Interviewer: This site on a Spirochaetota cytidine deaminase includes the methionine that begins the chain. The target is: MIDFAVEAGRKSYSPYSQFRVGAALLTASGNVFTGCNIENRSYSPTVCAERVAIFKAVSESESDIIALAVVGLDCDYPLPPCGVCRQVLSEFSKNAVVIMAGRDTSVFKTATISDLLPFDALDDLKV

The starting antibody Fv, numbered sequentially along each chain, is: VH: EVQLVQSGAEVKKPGSSVKVSCKASGGTSYIYTISWVRQAPGQGLEWMGGILSYSGKANYAQKFQGRVTITADESTSTAYMELSSLRSEDTAVYYCARMGVINLYEMSWGQGTLVTVSS VL: NFMLTQPHSVSESPGKTVTISCTRSSGSIEDYLVYWYQQRPGSAPTTVIYRDDERASGVPDRFSGSIDSSSNSASLTISGLKTEDEADYYCQSYGPHIIPMVFGGGTKLTVL

Predicted complex (target, then binder):
């Protein structure tokens, strides 16, 4: 998972922040989908690596997500997903394992999506 | 440091079934696959199928689809491979292999199980 | 849905260097990890290379793995050949699905 995310992050379009992020997710069927951050000059239309991977998977009818790795290629610590990415991942999984790594991929953290988004006020609205 | 111990050698008649077990001990991987790979005498390694932990989703090589069933019992850390409608061509050593999928893909092989199919 | 192609056999003298190739038929070799296994007669395979170029524990430094994107191939290189290196060697990789293992046909290394 981490190695797929690193490779994806090398394709980052990040001219504004110079901060490359890669992501890889694993579906219950065993498929891997990858993404990289795609920045926009007005900032708010920027799409994070995690969401690129999730959108690719869901658009292929693969929405049962069991793991997601996020790697910051340019940071010295395990990069956690942002709040928007946590919310989006939580739509498709309660128990997905989130793997967080930085430049040194031998040092990584894991947590479940429910650990990363506690007290989810919208959880009862899921189908 | 995952150790995989397989069940013992078996002699089977054509048309019967065999079920080989693979018990894991140790290991730190959160998500992993268990694959079954066979090797007929003098031949290469042939992937038969595998199972993904957590989901329990199995995937089979087309050649074995319909004859092979792969299952796992997480409570005993044991995976099983059952091959039905045995033929003499199924005489082989059957290996289990475990791979971690998160980081540093841990790979371990079982010792192998000889299955001999003879009349 | 891809194949890995290896030479059927290679041979070389003790102390020399041998390279075993593994060519991927479709998809980019650099997008998917490559593993190398050693199998001596009558034994289970053992991993010698993880993740393209990382040696397994206890594997001598004379074993190395590499990727060549231009030829879409991986290579196992064994320097300072010893008679104990005589074995069958298999490459293995993945597609976008993590469960299937795809093996090369295997290469018999003979040390003369």
């Amino acid at each position: 998972m981490i190695d797929f995310a690193v490779e994806a992050g090398r394709k980052s379009y990040s001219p504004y922040s110079q901060f490359r992020v890669g992501a890889a997710l694993l579906t219950a069927s065993g498929n891997v989908f990858t993404g990289c951050n795609i920045e926009n000059r007005s900032y708010s239309p920027t799409v994070c690596a995690e969401r690129v991977a999730i959108f690719k998977a869901v658009s292929e009818s693969e929405s049962d997500i069991i793991a997601l790795a996020v790697v910051g290629l340019d940071c010295d610590y395990p990069l956690p997903p942002c709040g928007v990415c946590r919310q989006v991942l939580s739509e498709f999984s309660k128990n997905a394992v989130v793997i967080m790594a930085g430049r040194d991929t031998s040092v990584f953290k894991t947590a479940t999506i429910s650990d990363l988004l506690p007290f989810d006020a919208l959880d009862d609205l899921k189908v | 440091e995952v150790q995989l111990v397989q069940s013992g050698a078996e002699v089977k008649k054509p048309g019967s079934s065999v079920k080989v077990s693979c018990k894991a001990s140790g290991g730190t991987s959160y998500i992993y696959t268990i694959s079954w790979v066979r090797q007929a005498p003098g031949q290469g390694l042939e992937w038969m199928g595998g199972i993904l932990s957590y989901s329990g989703k199995a995937n089979y090589a087309q050649k074995f689809q319909g004859r092979v069933t792969i299952t796992a019992d997480e409570s005993t850390s044991t995976a099983y491979m059952e091959l039905s409608s045995l033929r003499s061509e199924d005489t082989a050593v059957y290996y289990c292999a475990r791979m971690g999928v998160i980081n540093l893909y841990e790979m371990s092989w079982g010792q192998g199980t000889l299955v001999t199919v003879s009349s | 849905n891809f194949m890995l192609t290896q030479p059927h056999s290679v041979s070389e003298s003790p102390g020399k260097t041998v390279t075993i190739s593994c060519t991927r038929s479709s998809g980019s070799i650099e997008d998917y990890l490559v593993y190398w296994y050693q199998q001596r007669p009558g034994s289970a395979p053992t991993t010698v290379i993880y993740r393209d170029d990382e040696r397994a524990s206890g594997v001598p430094d004379r074993f190395s793995g590499s990727i060549d994107s231009s030829s879409n191939s991986a290579s196992l290189t064994i320097s300072g050949l010893k008679t104990e290196d005589e074995a069958d060697y298999y490459c293995q990789s993945y597609g976008p699905h993590i469960i299937p293992m795809v093996f090369g046909g295997g290469t018999k290394l003979t040390v003369l």

How does it meet that methionine?

Designer: Every structure and outcome here is a computed prediction, untested by experiment. VH Val101 and Ile102 form backbone hydrogen bonds with target Met1. VL Pro96 and Ile98 pair likewise with target Val32 and Gly30, while VH Leu52 rests on target Leu26 and Ile66.

Interviewer: Should VH p.Ile31Met + VH p.Asn103Ser go into affinity maturation?

Designer: They are optional; predicted binding seems unaffected, so the starting design remains the incumbent. VH Met31 settles against target Ala67, but the shorter VH Ser103 leaves target Phe108, and VH Leu52 and Ser55 lose contacts. Gains and losses may cancel.

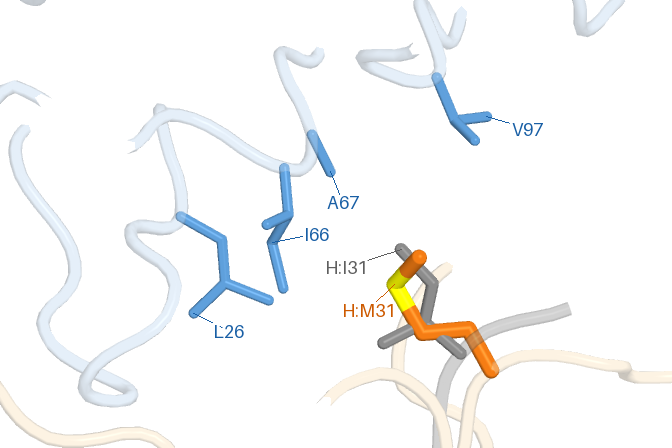
VH p.Ile31Met, old side chain gray and new orange, with target Leu26, Ile66 and Ala67 in blue. Only one of the repeated predictions is pictured each time, with dashes for its possible hydrogen bonds; the text follows the consensus of the predictions, so the two can differ.

Interviewer: What does VH p.Leu52His + VH p.Tyr105Gln do to affinity?

Designer: It lowers predicted affinity sharply, leaving no reliable binding geometry. VH Tyr105 has no steady contact to lose, so I suspect that polar histidine at VH 52 fits poorly against hydrophobic target Leu26 and Ile66.

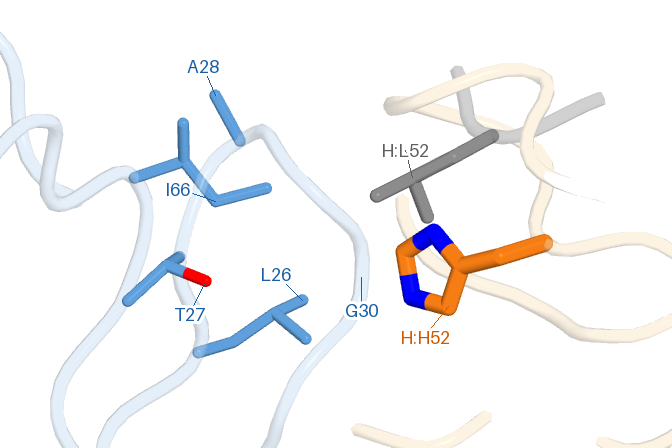
VH p.Leu52His with target Leu26, Ala28 and Ile66.

Interviewer: After VH p.Leu52Ile + VL p.Asp31Glu, how well does the candidate bind?

Designer: About as well as before, by prediction, and the incumbent stays. VH Ile52, still aliphatic, covers the same target pair. VL Asp31 lies near the like-charged target Glu7, whereas its replacement only grazes target Phe4.

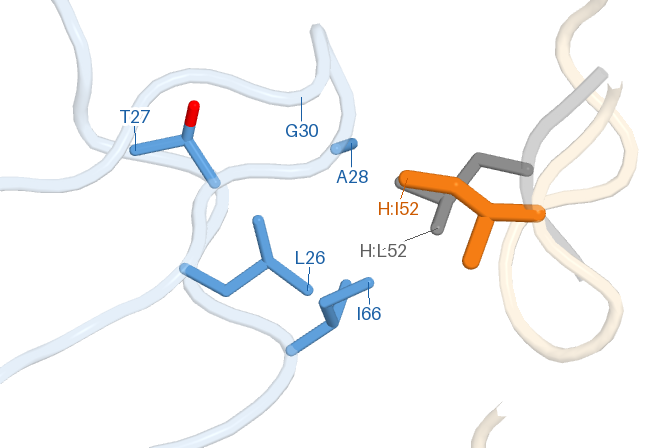
VH p.Leu52Ile with target Leu26 and Ile66.

Interviewer: Is VH p.Tyr54Leu + VH p.Asn103Glu worth including?

Designer: It is optional; modelled binding looks unchanged, so neither is kept. Neither residue at VH 54 engages steadily. VH Glu103 reaches target Ile2 as well as Phe108, without evident benefit.

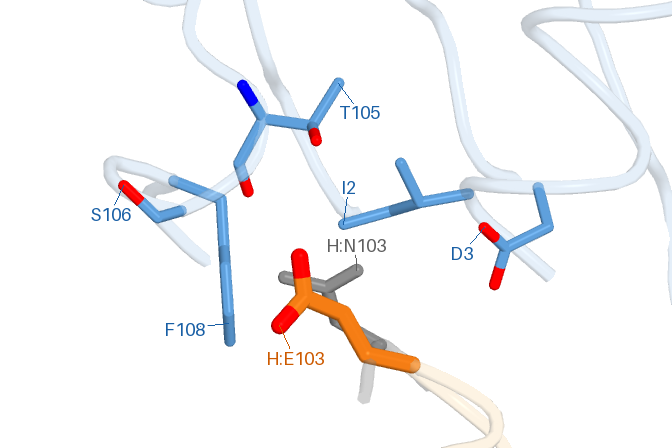
VH p.Asn103Glu with target Ile2, Asp3 and Phe108.

Interviewer: How does VH p.Ile102Tyr + VL p.Ile98Leu affect affinity?

Designer: Predicted affinity falls steeply, and the antibody cannot be placed with confidence. In the incumbent, both isoleucines combine backbone bonding with packing, VH Ile102 against target Ile99 and Phe108, VL Ile98 against target Leu26 and Gly30. Extra bulk or shifted branching could upset either fit.

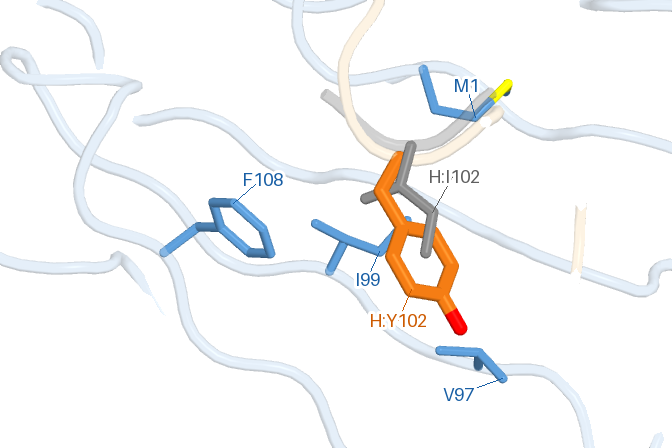
VH p.Ile102Tyr with target Met1, Ile99 and Phe108.

Interviewer: How well does it bind with VH p.Leu52Phe + VH p.Ile102Met?

Designer: Far less well, the prediction suggests. No dependable arrangement emerges, so new contacts cannot be read. Both replacements are hydrophobic, which implies that shape also matters at one or both positions.

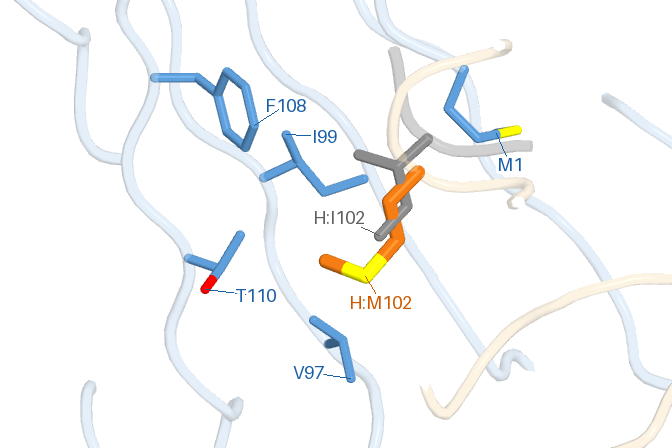
VH p.Ile102Met with target Met1, Ile99 and Phe108.

Interviewer: Should VL p.Asp31Glu + VL p.His97Asn go forward?

Designer: Yes; predicted binding improves, making this the incumbent. VL Asn97 keeps histidine's bond to the target Ser29 backbone, and its amide adds one to target Asn31. VL Glu31 merely brushes target Phe4. Its earlier appearance in a neutral pair points toward the asparagine, though neither substitution is tested alone.

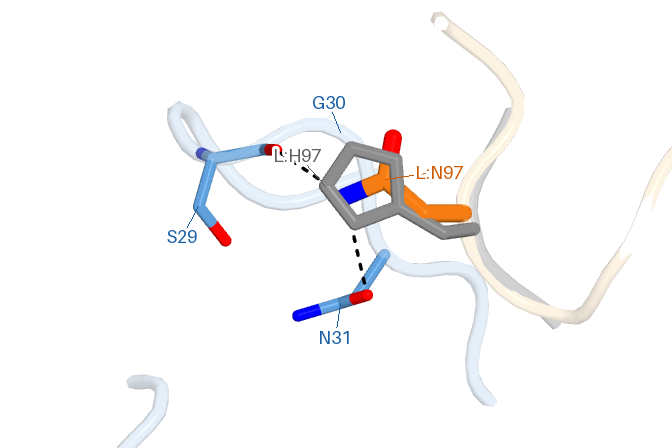
VL p.His97Asn with target Ser29, Gly30 and Asn31.

Interviewer: What does VH p.Tyr54Arg + VH p.Val101Leu do to affinity?

Designer: It raises computed affinity, and both are kept. VH Tyr54 leans on target Ile66 in the preceding incumbent; arginine, a long hydrogen-bond donor, instead reaches the target Asn95 backbone and lies against Val97. VH Leu101 preserves the backbone bond to target Met1. Either substitution could contribute.

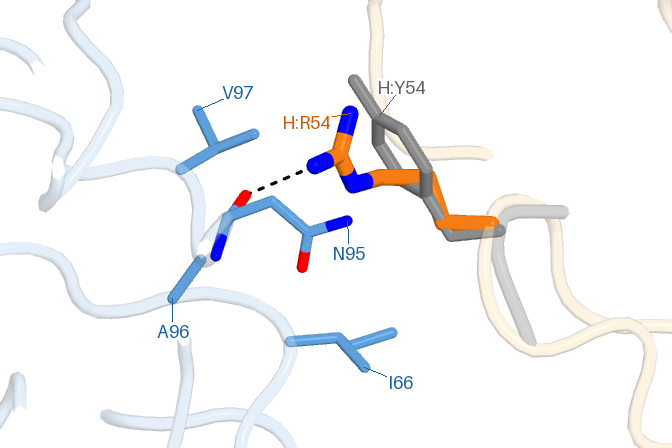
VH p.Tyr54Arg with target Ile66, Asn95 and Val97.

Interviewer: After VH p.Ser55Pro + VH p.Asn59His, how well does it bind?

Designer: Less well, by prediction, so both are dropped. VH Pro55 still touches target Ala28 and Ile66 but cannot donate serine's hydrogen bond to the Ala28 backbone. VH His59 gains contact with target Ser29 as VH Lys57 loses it. Proline's rigidity may also matter.

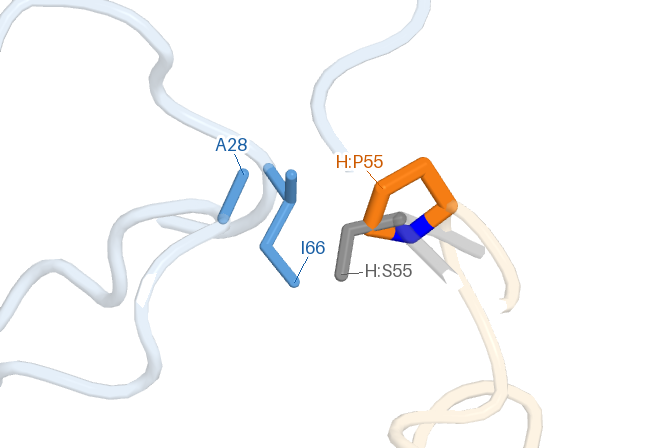
VH p.Ser55Pro with target Ala28 and Ile66.

Interviewer: Does VL p.Tyr94Thr + VL p.Asn97Ser belong in the maturation round?

Designer: It is optional; expected binding is similar, and the incumbent stands. VL Thr94 gives up target Phe4, which VH Tyr105 picks up. VL Ser97 still bonds to target Ser29 and, through backbone, to Asn31, so another small polar residue seems acceptable.

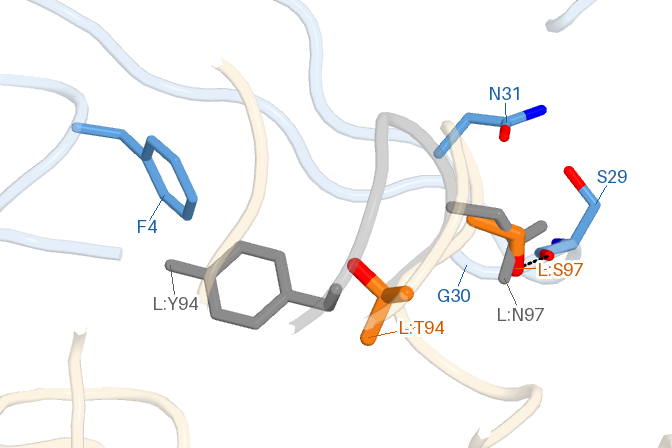
VL p.Tyr94Thr + VL p.Asn97Ser with target Phe4, Ser29 and Asn31.

Interviewer: What happens to affinity with VH p.Ser55Gly + VH p.Ile102Leu?

Designer: It drops greatly in the prediction. VH Gly55 loses the bond to target Ala28 and most of its packing. VH Leu102 keeps its backbone bonds but stops packing against target Ile2, and VL Pro96 loses its bond to target Val32. The Ala28 bond also disappears in neutral candidates, so that loss alone hardly explains the fall.

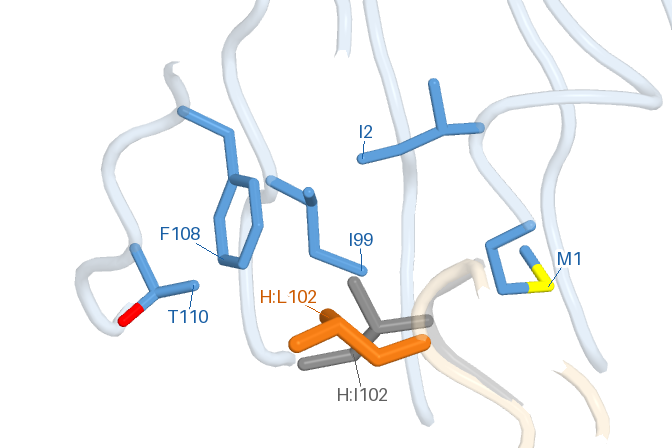
VH p.Ile102Leu with target Met1, Ile2, Ile99 and Phe108.

Interviewer: How well does it bind after VH p.Tyr30Pro + VH p.Lys57Thr + VL p.Glu30Arg + VL p.Pro96Arg?

Designer: Better, as modelled, and all four enter the incumbent. VL Arg96 retains the backbone bond to target Val32, lies along Val32 and Phe33, and forms a salt bridge with target Glu60. VH Thr57 stays against target Ser29 and adds a bond to the Ala28 backbone. Position 30 contributes little contact in VH and nothing steady in VL, before or after. VL Arg96 and VH Thr57 therefore look the likeliest contributors.

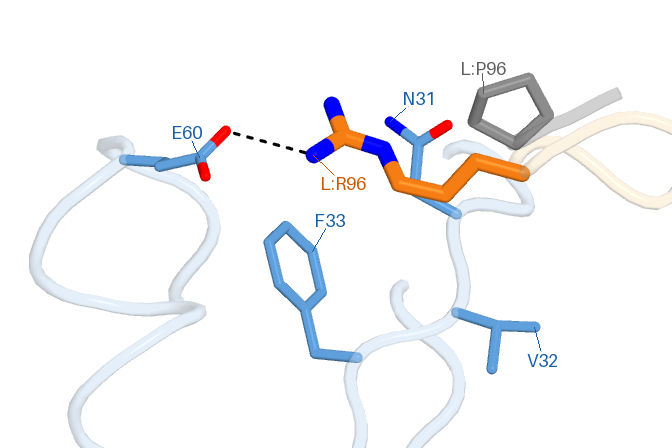
VL p.Pro96Arg with target Val32, Phe33 and Glu60.

Interviewer: Should VH p.Asn103Gly + VL p.Leu33Gly be included?

Designer: They are optional; predicted binding hardly moves, and neither is adopted. VH 103 sheds only glancing contacts. VL 33 releases target Asp3, but VH Leu104 shifts there from target Phe4, perhaps compensating.

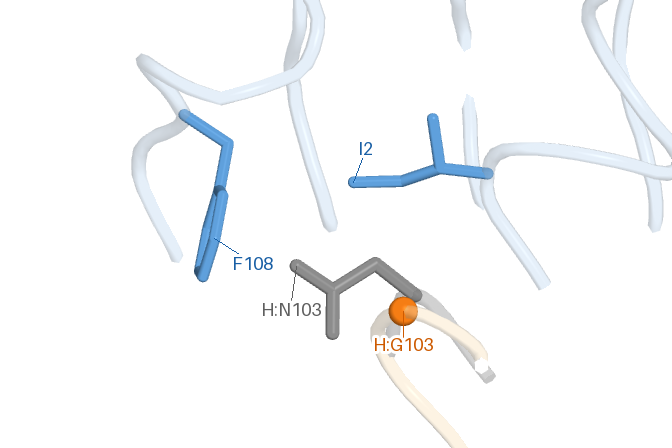
VH p.Asn103Gly with target Ile2 and Phe108.

Interviewer: What does VH p.Thr33Ile + VH p.Tyr105Glu do to affinity?

Designer: Nothing meaningful; computed affinity holds steady, as does the incumbent. Neither position touches the target consistently before or after, and the contact of VL Leu33 with target Asp3 again seems dispensable.

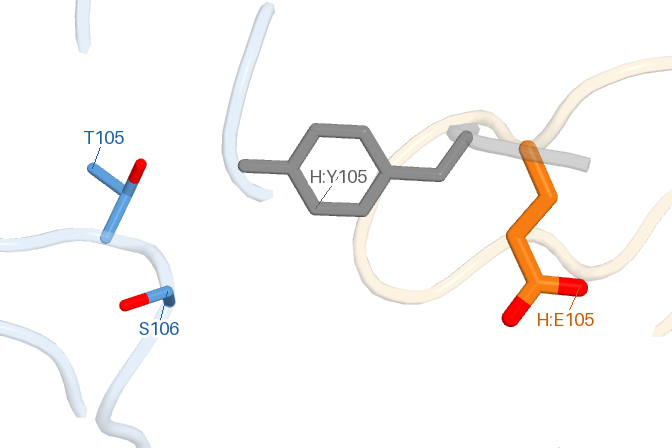
VH p.Tyr105Glu with target Thr105 and Ser106.

Interviewer: After VH p.Ile31Val + VH p.Ser55Met + VL p.Arg96Ser + VL p.Asn97Tyr, how well does it bind?

Designer: Much less well, according to the prediction. VL Ser96 loses the salt bridge to target Glu60 and the hold on Val32 and Phe33. Bulky VL Tyr97 forfeits the bonds to target Ser29 and Asn31. VH Met55 keeps its packing, but neither it nor VH Thr57 bonds to target Ala28. VH Val31 retains target Ala67 and adds Val97, so the combined polar losses seem the likelier cause.

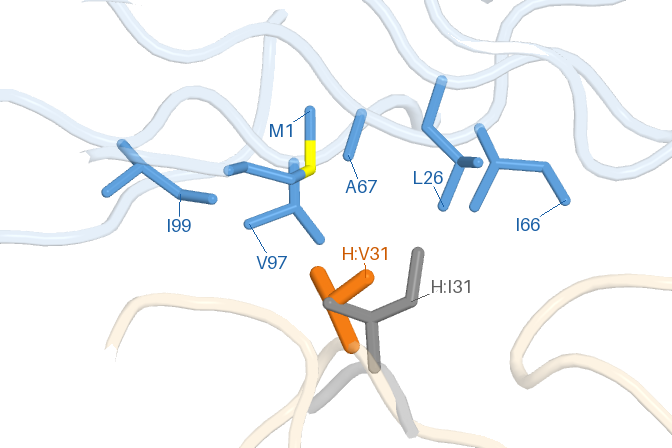
VH p.Ile31Val with target Ile66, Ala67 and Val97.

Interviewer: Which design is best overall?

Designer: The incumbent carrying VH p.Tyr30Pro + p.Tyr54Arg + p.Lys57Thr + p.Val101Leu and VL p.Glu30Arg + p.Asp31Glu + p.Pro96Arg + p.His97Asn. It is predicted to bind far better than the start, with a confidently modelled interface.

Its sequence is: VH: EVQLVQSGAEVKKPGSSVKVSCKASGGTSPIYTISWVRQAPGQGLEWMGGILSRSGTANYAQKFQGRVTITADESTSTAYMELSSLRSEDTAVYYCARMGLINLYEMSWGQGTLVTVSS VL: NFMLTQPHSVSESPGKTVTISCTRSSGSIREYLVYWYQQRPGSAPTTVIYRDDERASGVPDRFSGSIDSSSNSASLTISGLKTEDEADYYCQSYGRNIIPMVFGGGTKLTVL

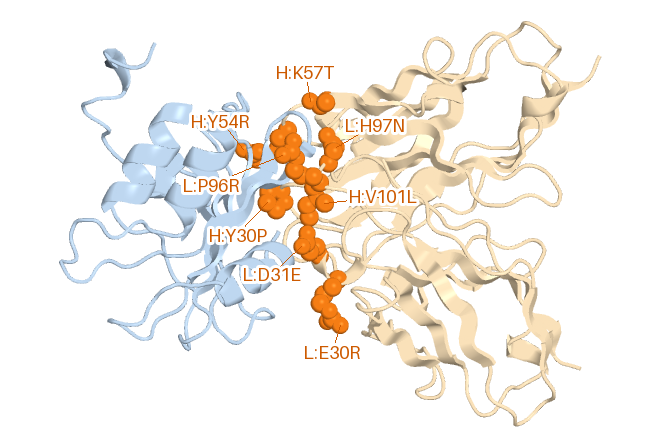
The final complex, target pale blue and antibody pale orange, with side chains that differ from the start as orange spheres.

Interviewer: What does this target want from a binder?

Designer: The predictions favor hydrogen bonds to its exposed backbone, supported by closely fitting aliphatic side chains. That means isoleucine at VH 102 by target Met1 and Ile2, isoleucine at VL 98 by target Leu26 and Gly30, and leucine or isoleucine at VH 52.

Around those, they favor small polar residues: VH Ser55 and Thr57 for target Ala28, and asparagine or serine at VL 97 for target Ser29 and Asn31. Arginines reach farther, from VH 54 to the target Asn95 backbone and from VL 96 to target Glu60. VH 103 tolerates variety.

They disfavor rings at VH 52, replacing VH Ser55, and reshaping VH Ile102 or VL Ile98, even to leucine, though each warning rests on substitutions made in combination.